Mutations in a minibinder against an archaeal GRAM domain-containing protein

On this archaeal GRAM domain-containing protein, the binder covered a surface made up of a strand, neighboring loops and part of a helix. Lysines and acidic residues lay there among exposed leucine, methionine and proline side chains. The 94-residue minibinder met this surface with its first and third helices.

Target sequence: MAKEVQKDPVLGEIKGKMPLYKNGLDMSGDIILCEEGLIVRAEGNTLKVPFRYVQMLEKASDMPLGKVGVEFEAYDQMGEKHYFSFGMSEQHFKTLKKAIGK

Starting binder sequence: NKKAKRRRELARELEKELKFLESLYKEAKELYGGPGSSKKARKLVKQLKKLAKKAKAALERYKADPDIDDDSLYDEVAAISQDFSGAYLEAQMQ

All structures were modelled, and every gain, loss or unchanged outcome is a computed estimate that was not measured. Each variant carried one mutation in the binder and was compared with the parent, the best design up to that point.

S81E, in helix 3, was inferior to the parent by the score. The serine had formed a hydrogen bond with target K67, whereas the variant could not be placed reliably on the target. Although glutamate can pair with lysine, it may have been too long for this site.

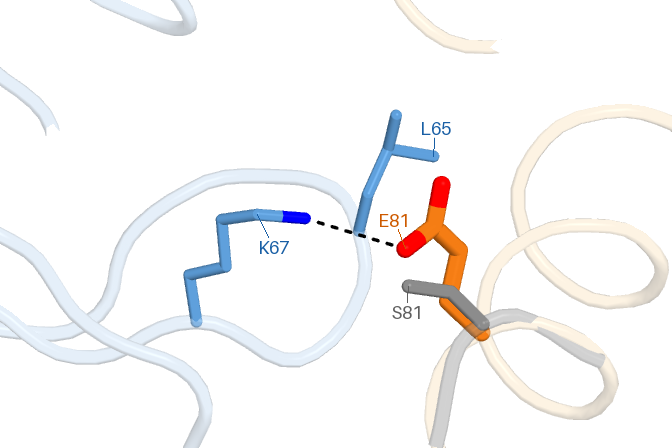
S81E beside target L65 and K67, with the old side chain in gray, the new one in orange and target residues in blue. The close-ups each come from a single predicted structure, whose polar contacts are dashed; the text counts only contacts that most of the models share.

E13K, in helix 1, was expected to hurt greatly. The glutamate had rested against target L25, and with lysine the binding arrangement became uncertain. A positive charge may have been unwelcome on a binder face that also met target K67.

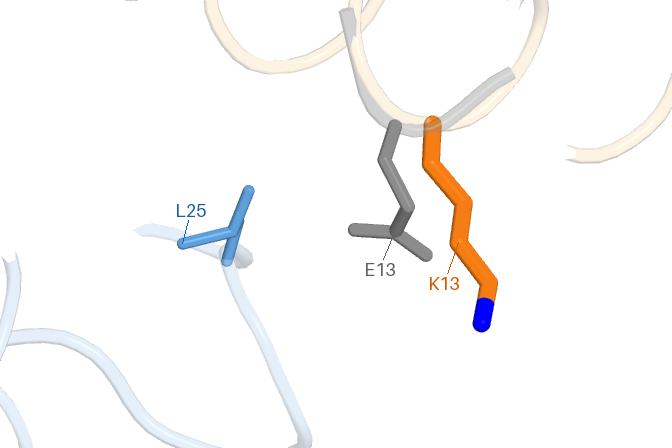
E13K and target L25, with the variant superimposed on the parent's pose.

L14E, at the next position, was far inferior by the score. The leucine had lain against L65 in a target loop, and no dependable complex emerged without it. Covering that hydrophobic residue with a carboxylate probably cost hydration and offered little in return.

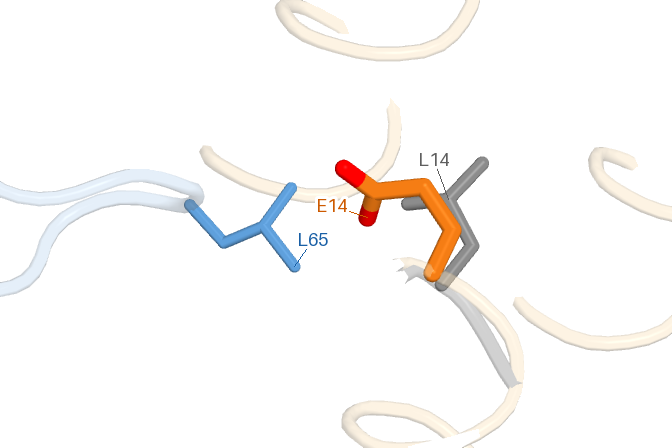
L14E and target L65, shown in the parent's pose.

Y88E, in helix 3, was expected to help. The tyrosine had touched target P19, but the glutamate made no lasting contact, and the salt bridge from binder E27 to target K17 also disappeared. These losses did not explain the gain, though longer-range attraction to target lysines may have contributed. This variant became the parent.

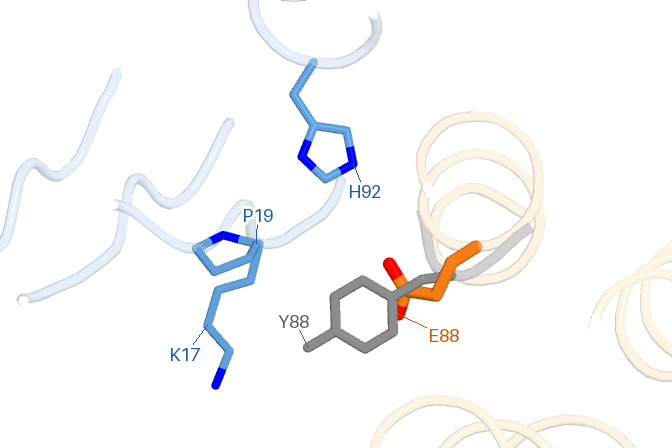
Y88E with target K17, P19 and H92.

F20E, in helix 1, left the score essentially unchanged. The phenylalanine had covered target P19, Y21 and M27. Glutamate still touched the latter two and hydrogen-bonded to Y21, while binder L89 lost contact with target G16. The new polar bond may have offset the reduced packing, and the parent was retained.

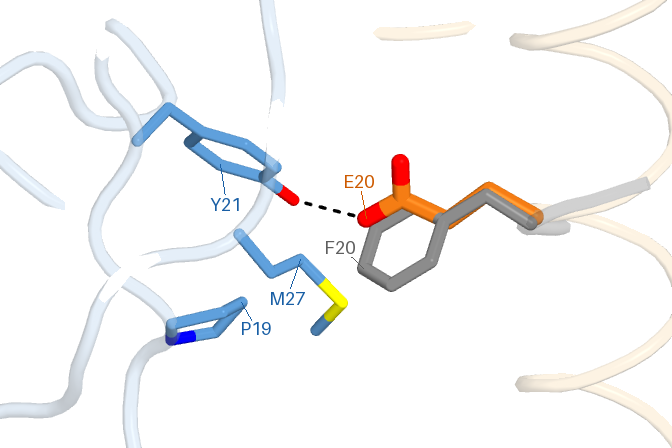
F20E among target P19, Y21 and M27.

E88K was expected to hurt substantially. The glutamate had no persistent partner on the target, yet reversing its charge left the binder without a well-defined placement. The order of glutamate, then tyrosine, then lysine was consistent with a preference for negative charge here, perhaps owing to target K17.

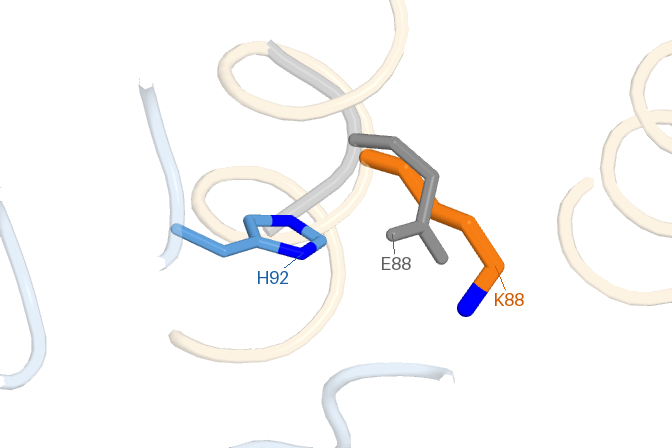
E88K near target H92.

S85M, in helix 3, was about neutral by the score. Methionine exchanged the serine's hydrogen bond to target S89 for packing against that residue, and kept both the contact with target H92 and the backbone hydrogen bond to it. Binder E13 also regained its contact with target L25. The site apparently accepted either kind of side chain, and serine was kept.

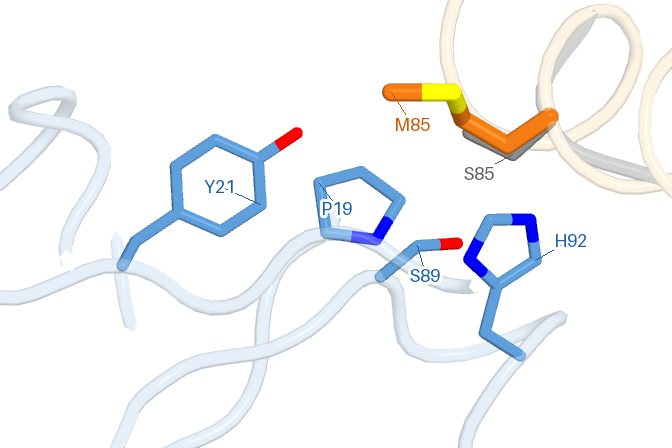
S85M with target P19, Y21, S89 and H92.

With E88P, the design was far inferior by the score. There was no stable glutamate contact to lose, but the variant yielded no credible complex. Besides removing the charge, proline lacks the amide hydrogen that a helix needs, and it may have distorted the segment bearing binder S85, L89 and Q92.

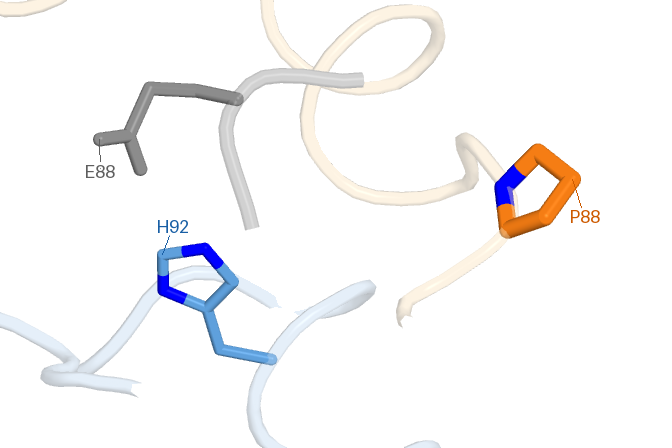
E88P and target H92, with the variant overlaid on the parent's pose.

P35E, in a binder loop, was expected to make little difference. Neither proline nor glutamate engaged the target consistently, which probably accounted for the tolerance. The mutation was not carried forward.

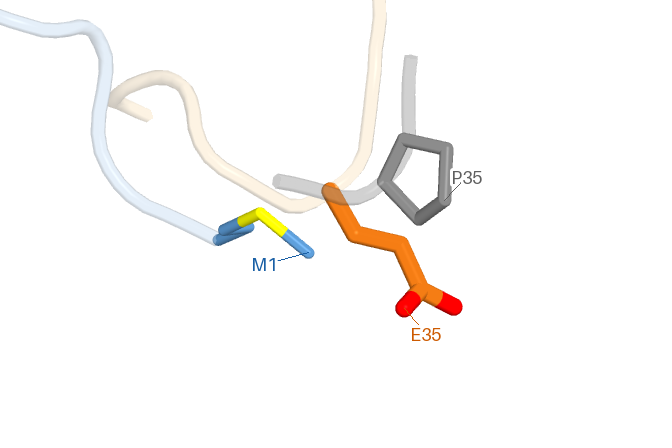
P35E and target M1.

Q92Y, near the end of helix 3, was much inferior by the score. The glutamine had lain along target G16 and K17 and hydrogen-bonded to the K17 backbone. With tyrosine, the position of the binder was unresolved. A rigid ring was probably a poor substitute for a slender amide able to reach the strand's backbone.

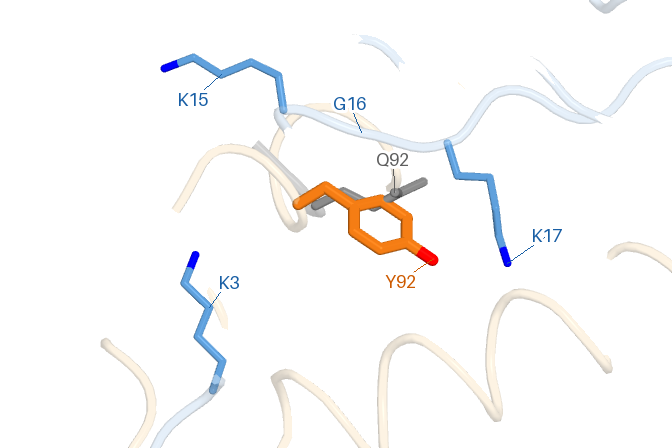
Q92Y with target K3, K15, G16 and K17.

L89V, also in helix 3, was expected to hurt considerably. The leucine had bridged G16 and M18 on the target strand and H92 and T95 on the target helix, and the valine variant had no trustworthy docking arrangement. Valine is shorter and less favorable in helices, so hydrophobicity alone was apparently insufficient.

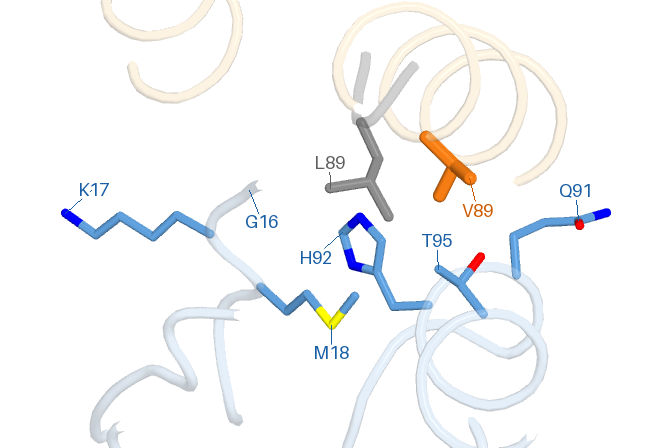
L89V amid target G16, K17, M18, Q91, H92 and T95.

E13M was superior by the score. In the current parent, the glutamate only grazed target P64 and L65. Methionine settled against L65, although binder V77 lost its own contact with that residue. Together with the lysine result, this suggested that a flexible, uncharged chain suited the hydrophobic loop better than either charge. The variant became the parent, now carrying Y88E and E13M.

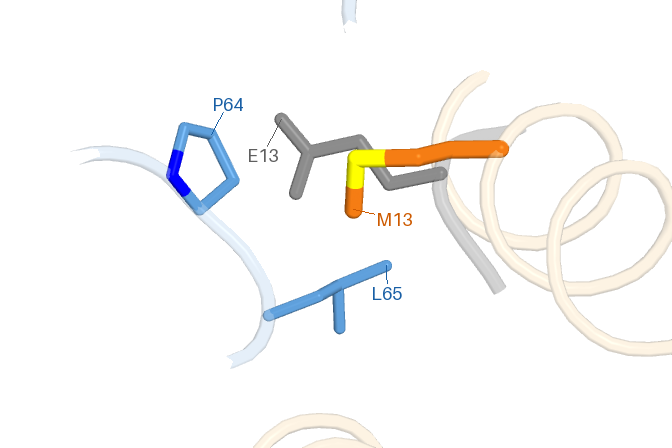
E13M against target P64 and L65.

L31F, in helix 1, was expected to hurt severely. The leucine had only brushed target K3, yet the variant could not be positioned with confidence. So slight a contact did not explain the result, and the larger ring may instead have disturbed the binder's own packing.

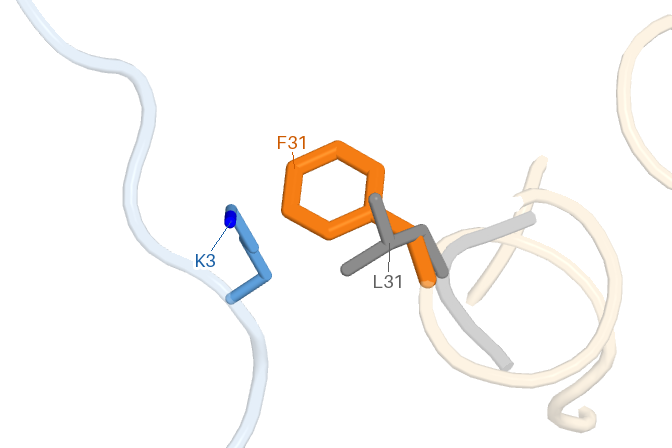
L31F and target K3, with the variant placed in the parent's pose.

Y74H, in helix 3, was expected to help. Like the tyrosine, histidine lay against target L65 and hydrogen-bonded to its backbone. It also touched target P64, and binder V77 recovered its contact with L65. The smaller ring may have let the helix seat more snugly while preserving the polar bond. Y74H joined the two earlier mutations in the new parent.

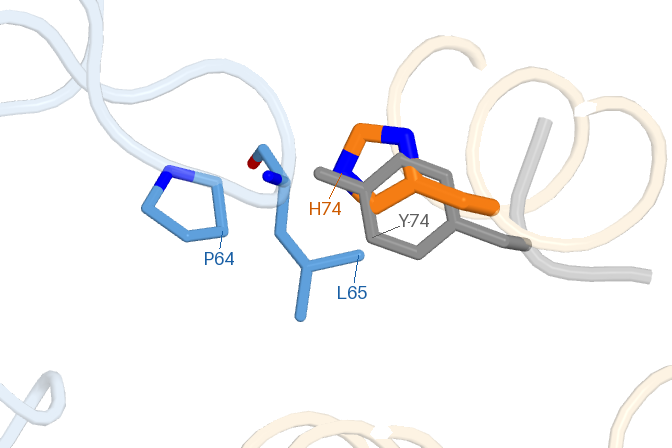
Y74H beside target P64 and L65.

Q92Y, introduced into this parent, was far inferior by the score. Tyrosine kept the glutamine's contact with target G16 but lost the hydrogen bond to the K17 backbone. Binder Q82 also lost a hydrogen bond to target E90, and binder L89 no longer touched G16, suggesting that the ring had shifted the helix.

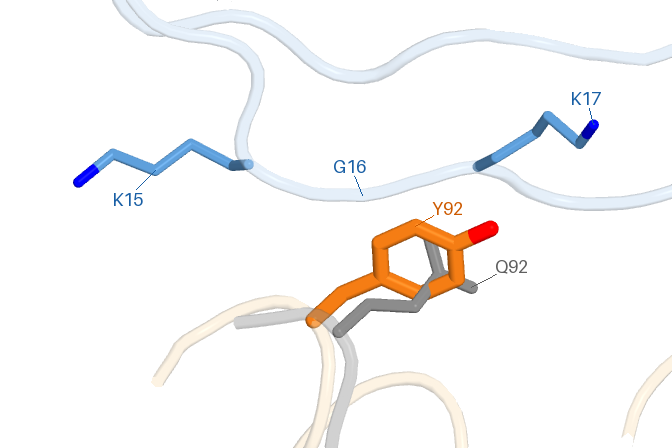
Q92Y alongside target K15, G16 and K17.

Q92R was expected to hurt markedly. Arginine only skimmed target K15, G16 and K17, giving up the glutamine's close packing and its bond to the target backbone. The flanking lysines may have repelled it, but the loss of that bond, shared with tyrosine, was the simpler explanation.

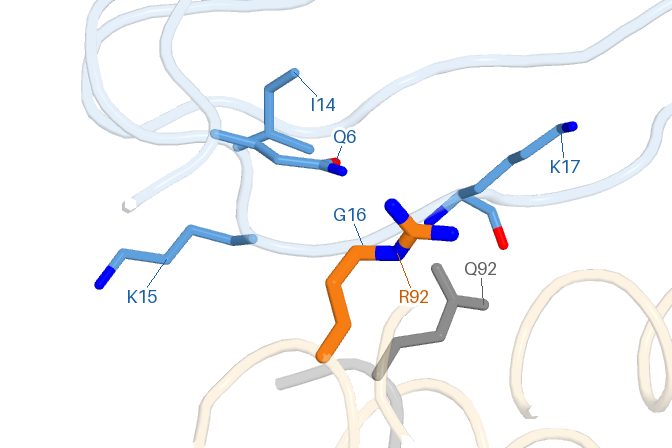
Q92R with target Q6, I14, K15, G16 and K17.

E17A, in helix 1, proved far inferior by the score. The glutamate had both leaned on target L65 and formed a salt bridge with target K67, and the alanine variant gave no reliable complex. A methyl group could presumably do neither job, though their separate importance remained unknown.

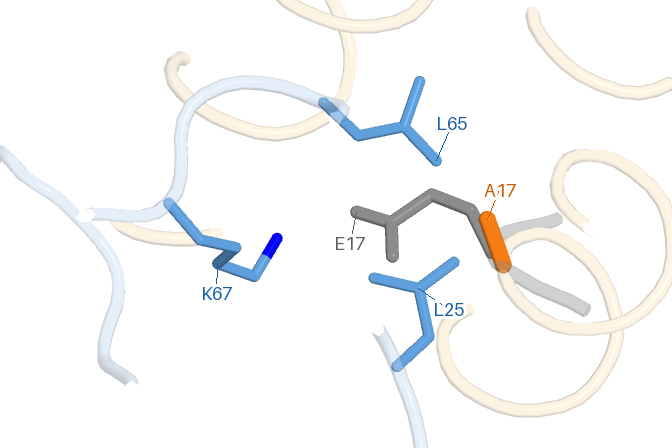
E17A with target L25, L65 and K67.

A78G, in helix 3, was expected to have little effect. The alanine had pressed against target L65, whereas glycine made only glancing contact with L65 and G66. Other binder residues around L65 may have made this methyl group dispensable. The parent was retained.

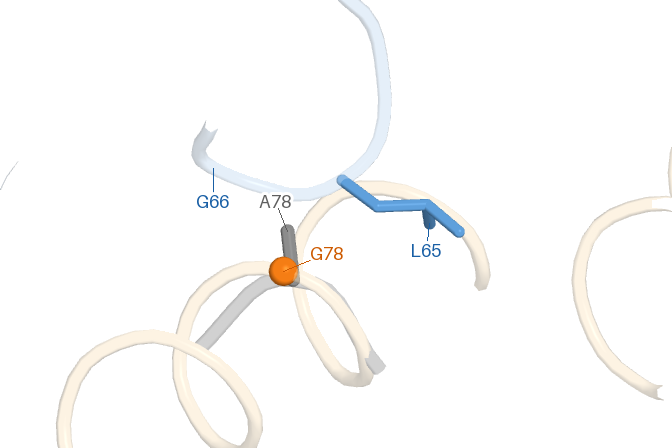
A78G next to target L65 and G66.

The best design overall combined E13M, Y74H and Y88E. It was far superior to the starting design by the score, and its interface was predicted with confidence.

Final binder sequence: NKKAKRRRELARMLEKELKFLESLYKEAKELYGGPGSSKKARKLVKQLKKLAKKAKAALERYKADPDIDDDSLHDEVAAISQDFSGAELEAQMQ

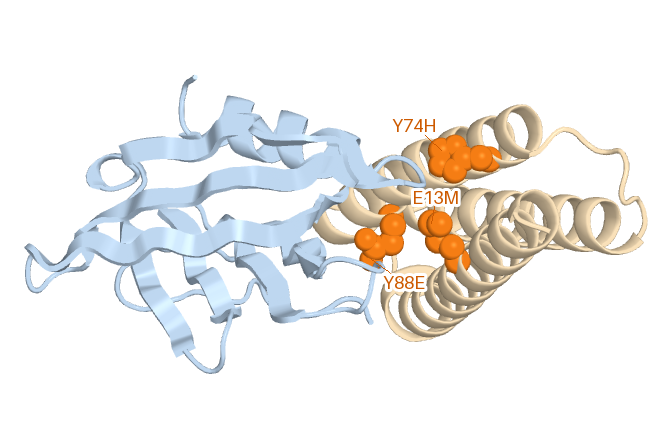
The final complex, with the target in pale blue, the binder in pale orange and side chains that differ from the start as orange spheres.

The predictions favored a binder that enclosed target L65, using M13, L14, E17, H74, V77 and A78. This called for hydrophobic side chains at 13 and 14, with methionine at 13 also reaching target L25 and P64 in the final model, and a compact ring at 74 that could hydrogen-bond to the loop backbone. Beside this cluster, target K67 was best served by glutamate at binder position 17 and the small hydroxyl of serine at 81. Binder K16 paired with target D26 and Q82 with target E90, although neither was mutated.

Farther along helix 3, the models favored leucine at 89 to span the target's strand and helix, glutamine at 92 to bond to the target K17 backbone, and glutamate at 88 despite its lack of a steady partner. Binder positions 20, 35, 78 and 85 tolerated the one substitution tried at each. The predictions argued against lysine at 13 or 88, proline at 88, glutamate at 14 or 81, shorter side chains at 17 or 89, and bulkier ones at 31 or 92.